# Mutational analysis of a minibinder against a NusB/RsmB/TIM44 domain-containing protein

The target was a NusB/RsmB/TIM44 domain-containing protein from Hyphomicrobiales.

Target sequence: MAEKRIGKHVYKFDEICGWDAFDLADLAVEILVPFADIIESMVKNDKASAPEGEAAFVRAFSLAIRNRNTPAIRQIMERLLADCRVDGEPVVVGVKPATLDEIIAVSAFAAEVQFSRFFAAGALNKVLQQVGKAS

Starting binder sequence: DEEEEKEEEKKELIIELVIKFFEFMITYVALEEAEENGEDEETIEKLRKKLAKNFKTLFKLLKKLVKVLKQ

A model of the two together, with the target as the first chain:
Amino acid sequence: MAEKRIGKHVYKFDEICGWDAFDLADLAVEILVPFADIIESMVKNDKASAPEGEAAFVRAFSLAIRNRNTPAIRQIMERLLADCRVDGEPVVVGVKPATLDEIIAVSAFAAEVQFSRFFAAGALNKVLQQVGKAS
Amino acid sequence: DEEEEKEEEKKELIIELVIKFFEFMITYVALEEAEENGEDEETIEKLRKKLAKNFKTLFKLLKKLVKVLKQ
């Protein structure tokens, strides 16, 4: 059980387990694959420090966002918020958290809790290796 | 042991980068919804500034990671 003060309230989130956690991990990996491609490309081409590297990053990042990520991010946010608590009660988006800033912060908090162990256990290295294999 | 410290620094940097990337994507979706729902200009501008700040942070972390990986 993790908790965090956001605005005037304390939010609580327990990591989701079972098949829902597996589905969330799949969505997270799907979102990370294009990002990992960008990282690998910049490392291999030694362009990260040059002005061209920033422009290439902006272009690749904009393309990845445009093509696929909004529905997956919405699915992740909705599933995580469904398990969030505030003052012992379920979160109600628009009421608690009331503001967009708070909604973003609660969603980010839950995502950090949910995915932190997944990525700390070396899963990100597997995602990066997966991208390397796709070459 | 210096090699072990470098590996730990790399892992921490990757984790920080991924978490910031998710924060950026969550903010991006919130901005799209605010624009679709016709939220006021102050709200939309605040989200745009937050998104720009998140992006700058992402790029800084990425540059750090590339330097660590090239060592």

All structures and effects on binding described here were predicted computationally, and none was measured.

1. The first variant combined A30R in the binder's first helix with L58F in its second. Ala30 had rested on target Ile104, and Leu58 on target Phe61. Predicted binding decreased, and the starting design remained the current lead. The model could not place this variant reliably, so its contacts were unknown. A charge beside Ile104 or a rigid ring beside Phe61 may have fitted poorly, but the two effects could not be separated.

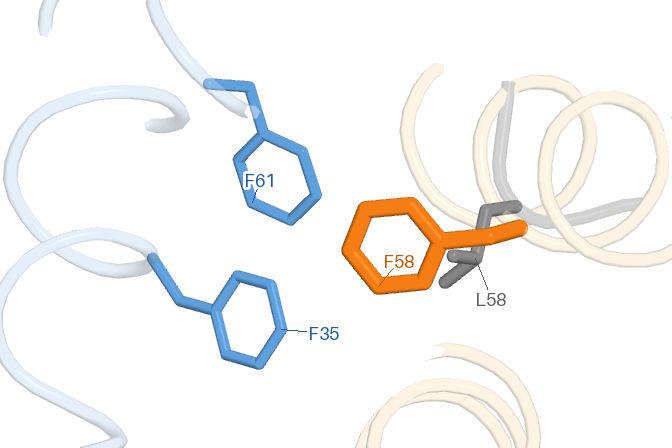
The L58F site with target Phe35 and Phe61, showing the old side chain in gray, the new one in orange and target residues in blue. Throughout, dashed lines are the polar contacts of just the one model drawn; the discussion ignores those that don't recur across predictions.

2. F24N/F55Q replaced two aromatic residues with polar amides. Binder Phe24 had lain against target Phe61 and Ile65, and Phe55 against target Phe57, Val58 and Phe61. The pair had no appreciable effect on predicted binding and was not retained. Asn24 made no persistent contact, and Gln55 kept only Val58. New packing elsewhere, including binder Met25 on target Ile31 and binder Leu58 on target Phe57, may have compensated.

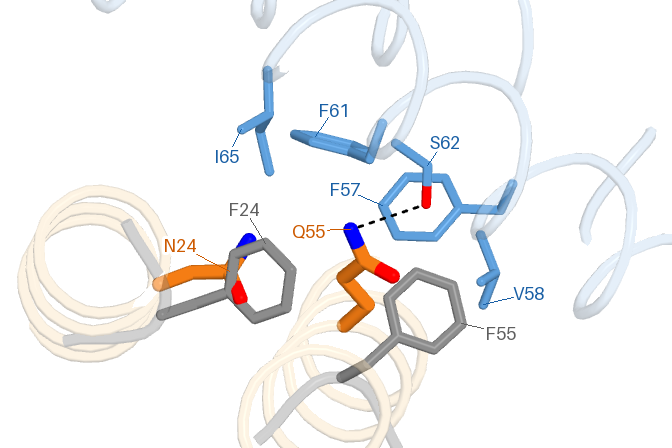
F24N and F55Q with target Phe57, Val58, Phe61, Ser62 and Ile65.

3. L58I moved the branch point of a second-helix side chain that touched target Phe61. The variant bound better in the model and became the current lead. Ile58 still met Phe61, while binder Met25 and Tyr28 gained target Arg68, and binder Lys46 lost its salt bridge to target Asp101. The local contacts did not explain the gain, although the different shape may have altered how the helices settled.

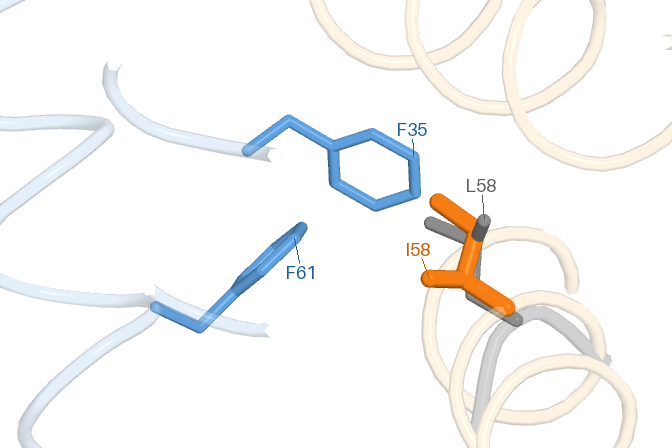
L58I with target Phe35 and Phe61.

4. V18L lengthened a first-helix residue that lay against target Leu32 and Phe119. Swapping in leucine gave a stronger predicted binder, which became the current lead. Leu18 kept the same partners, while binder Phe22 shifted from target Ala28 and Ile31 toward Ile76 and Ala111. Leucine probably filled this hydrophobic space more completely, and it also suits a helix better than valine does.

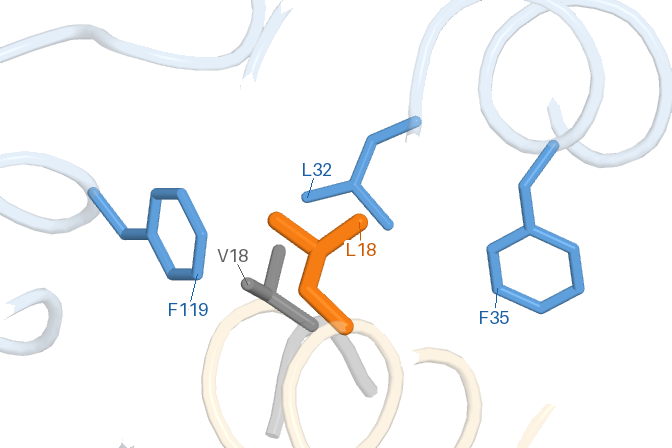
V18L with target Leu32, Phe35 and Phe119.

5. F24Y added a hydroxyl to the binder ring that contacted target Phe61 and Ile65. Relative to the current lead, the variant was predicted to be an equivalent binder, and it was set aside. Tyr24 preserved both contacts. Together with the earlier asparagine variant, this suggested that position 24 placed few demands on its side chain.

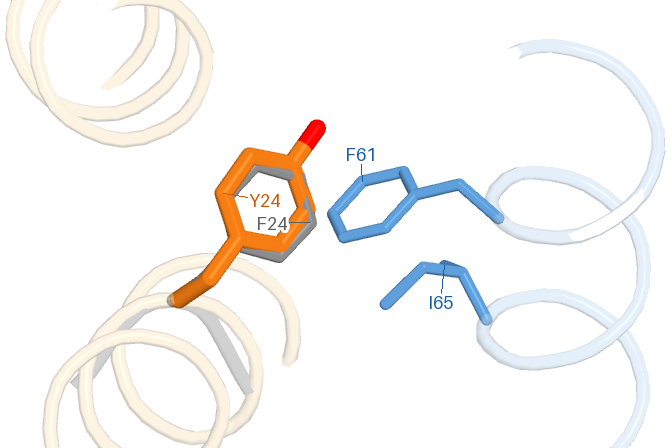
F24Y with target Phe61 and Ile65.

6. V66I enlarged a second-helix residue that touched target Met42 and Val43. The variant appeared to match the current lead in the model and was not kept. Ile66 held Met42 but lost Val43, and a salt bridge between binder Lys50 and target Asp101 disappeared. The extra carbon seemed to find no useful space to fill.

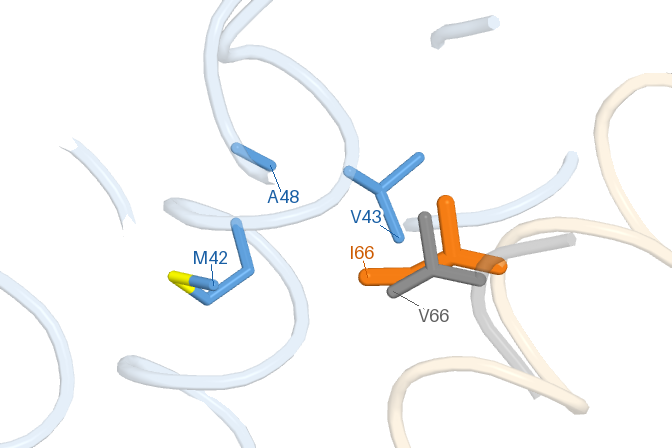
V66I with target Met42, Val43 and Ala48.

7. I26F/L65F introduced a ring into each binder helix. Ile26 had contacted target Ile73, Met77, Ile104 and Ser107, whereas Leu65 had only grazed target Ile39. Predicted binding increased, and both mutations entered the current lead. Phe26 gave up Ile104 but extended to target Ile76, Ala108 and Ala111, and Phe65 packed against Ile39. The small alanine side chains plausibly left room for a ring at position 26, though either mutation could have supplied the gain.

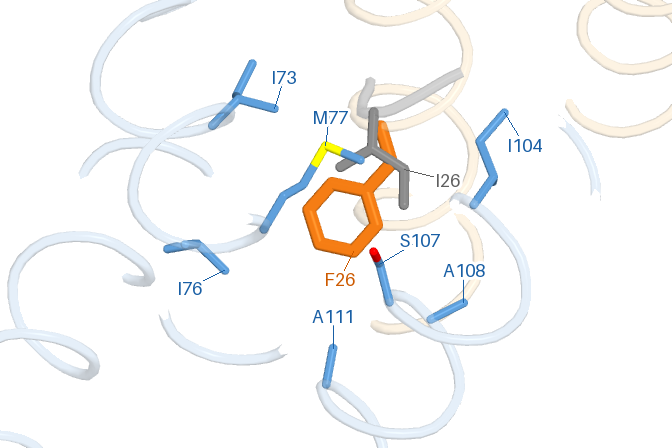
I26F with target Ile73, Ile76, Met77, Ile104, Ser107, Ala108 and Ala111.

8. F65E/V66M altered neighbouring residues of the second helix, where Phe65 had covered target Ile39 and Val66 had touched target Met42 and Val43. The pair was predicted to weaken binding greatly and was discarded. Met66 kept both partners, but Glu65 had no lasting contact, and binder Leu18 lost target Phe35. Replacing a ring with a carboxylate beside a hydrophobic surface was the likelier cause, although a contribution from methionine could not be excluded.

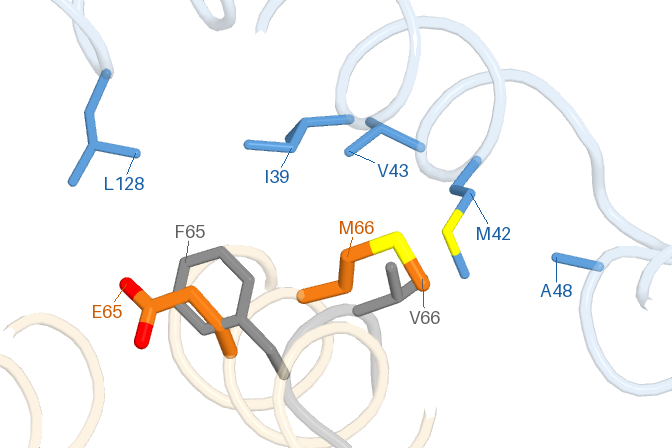
F65E and V66M with target Ile39, Met42, Val43, Ala48 and Leu128.

9. In F22L/L69M, the outgoing first-helix Phe22 had contacted target Ala28, Ile31, Leu32, Phe115 and Phe119, and Leu69, near the binder's C-terminus, had touched target Val131. With both mutations in place, the binder bound better in the model and became the current lead. Leu22 retained Ile31, Leu32 and Phe115, while Met69 lay on target Val43. Binder Phe65 also gained Val43, and binder Ile14 reached target Ile39. A smaller residue at 22 may have relieved crowding, or the flexible methionine may have improved the fit around Val43.

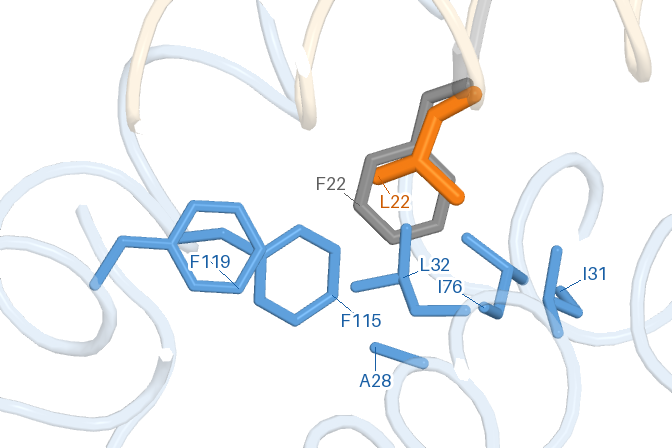
F22L with target Ala28, Ile31, Leu32, Ile76, Phe115 and Phe119.

10. F26I/E32Q restored the original residue at binder position 26 and neutralized binder Glu32. Phe26 had occupied the site between target Ile73, Ile76, Met77, Ser107, Ala108 and Ala111, and Glu32 had formed a salt bridge with target Arg68. The swap left a weaker predicted binder, which was not retained. Ile26 reached only Met77 and Ser107, and Gln32 scarcely met Arg68. Poorer filling of the site, loss of the charge pair, or both could account for the decline.

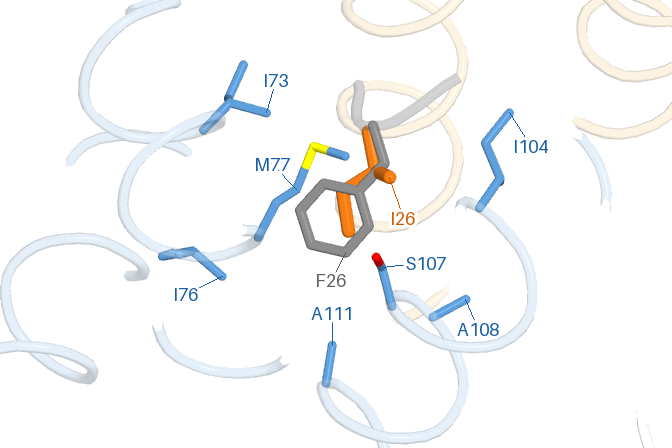
F26I with target Ile73, Ile76, Met77, Ile104, Ser107, Ala108 and Ala111.

11. T43V exchanged a hydroxyl for a methyl group at a second-helix position that only brushed target Leu100. The variant was predicted to bind about as well as the current lead and was set aside. Val43 of the binder remained equally marginal, probably too far from the target for added hydrophobicity to matter.

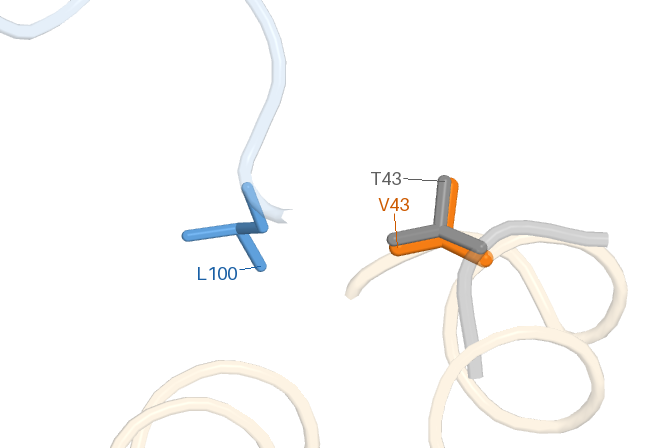
T43V with target Leu100.

12. I14A/M25F shrank one first-helix residue and enlarged another. Ile14 had packed against target Ile39, and Met25 against target Ile65, Arg68 and Ile73. The variant underperformed the current lead in the model and was dropped. Ala14 lost Ile39 and made only glancing contact with target Leu128, while Phe25 exchanged Ile65 for target Ile31. Truncation may have opened a gap, or the ring may have adapted less well than methionine.

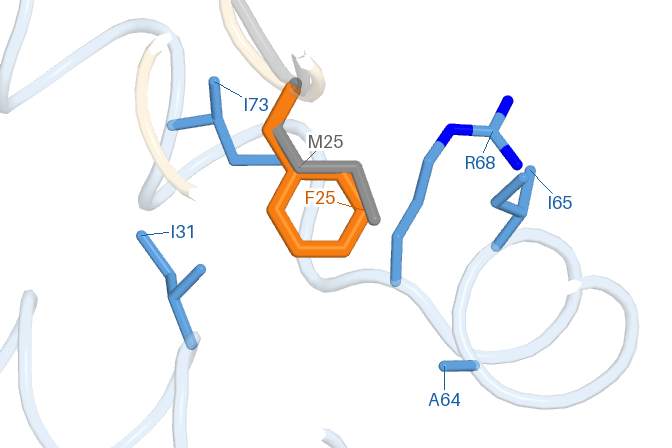
M25F with target Ile31, Ala64, Ile65, Arg68 and Ile73.

13. A30F/V66I enlarged binder Ala30, which touched target Ile104, and binder Val66, which touched target Met42 and Val43. Predicted binding was essentially unchanged, and neither mutation was kept. Phe30 added target Met77, Leu100 and Ile103, and Ile66 held both of valine's partners. However, binder Leu22 lost target Ile31, and binder Phe26 lost target Ala108. The new ring may have gained its contacts at the expense of packing further along the helix.

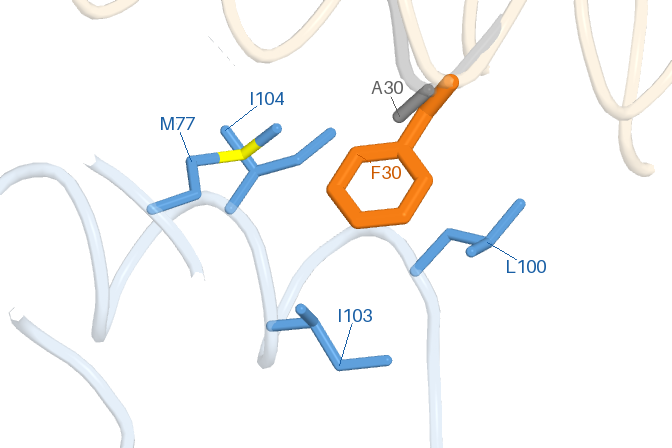
A30F with target Met77, Leu100, Ile103 and Ile104.

14. K64E reversed the charge of a second-helix residue that had no consistent contact with the target. It had no evident effect on predicted binding and was not carried forward. Glu64 likewise stayed clear of the target, as expected for a position facing solvent.

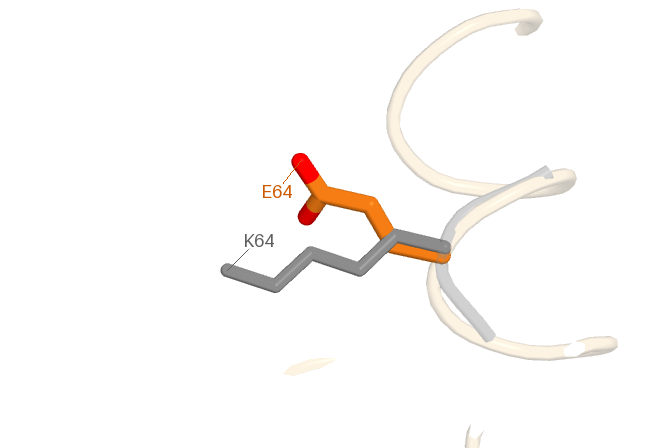
K64E, with no target residue near enough to be drawn.

15. F21Y/F26V changed two rings of the first helix. Phe21 had contacted target Ile31, Leu32, Phe35 and Phe61, and Phe26 had spanned the site from target Ile73 to Ala111. The variant bound worse in the model, so the current lead stood. Tyr21 preserved all its partners, whereas Val26 touched only target Met77 and Ile104. As with the isoleucine reversion, this pointed to underfilling at position 26, although burying the tyrosine hydroxyl may also have been costly.

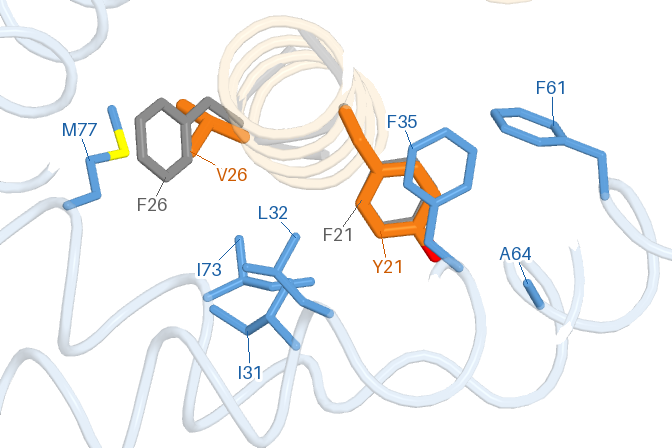
F21Y and F26V with target Ile31, Leu32, Phe35, Phe61, Ala64, Ile73 and Met77.

16. F21T/K70N replaced binder Phe21, which lay among target Ile31, Leu32, Phe35 and Phe61, and binder Lys70, which hydrogen-bonded to the backbone of target Asn45. The swap gave about an equally good predicted binder and was not adopted. Thr21 kept only Leu32 and Phe35, but binder Met25 moved onto Ile31 and Phe35. Asn70 hydrogen-bonded to target Asp46 and the backbone of target Val43. The repacking or these new bonds may have offset the missing ring.

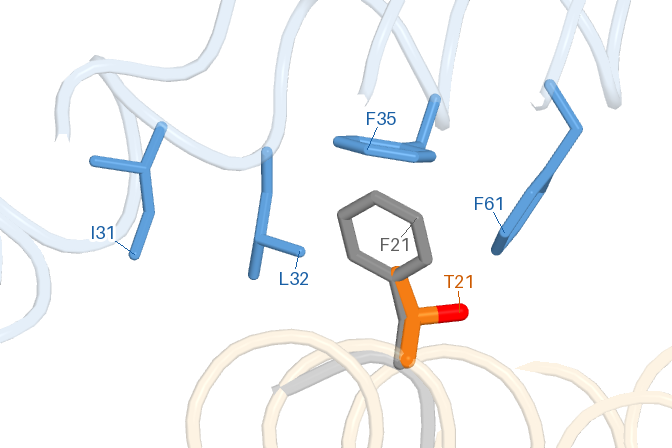
F21T with target Ile31, Leu32, Phe35 and Phe61.

The best design overall was variant 9, carrying V18L/F22L/I26F/L58I/L65F/L69M. It was predicted to bind far better than the starting design, and its interface was modelled with confidence.

Final binder sequence: DEEEEKEEEKKELIIELLIKFLEFMFTYVALEEAEENGEDEETIEKLRKKLAKNFKTIFKLLKKFVKVMKQ

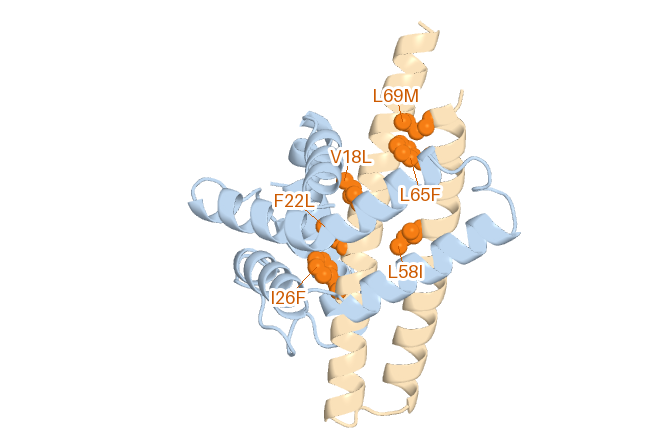
The final complex, with the target in pale blue, the binder in pale orange and the side chains that differ from the start as orange spheres.

The predictions favored well-fitted hydrophobic side chains on both binder helices. On the first, they favored leucine at 18, against target Leu32, Phe35 and Phe119, and phenylalanine at 26, between target Ile73, Met77 and Ala111. Leucine sufficed at 22, beside target Phe115. On the second, they favored isoleucine at 58, against target Phe61, with phenylalanine at 65 and methionine at 69 covering target Ile39 and Val43. Only the gains at 18 and 58 were isolated by single mutations. Binder Glu32, Glu33 and Lys46 supplied complementary charges for target Arg68, Arg74 and Asp101, although their individual value was not established.

The predictions disfavored variants with a smaller residue at binder position 26, a charge at 65, or the combinations I14A/M25F and A30R/L58F, though each of these results came from paired mutations. The substitutions tried at 24, 43, 55 and 64 made little predicted difference, as did isoleucine at 66. Added bulk was not enough in itself: the model appeared to reward side chains that filled the target's hydrophobic surface without displacing their neighbours.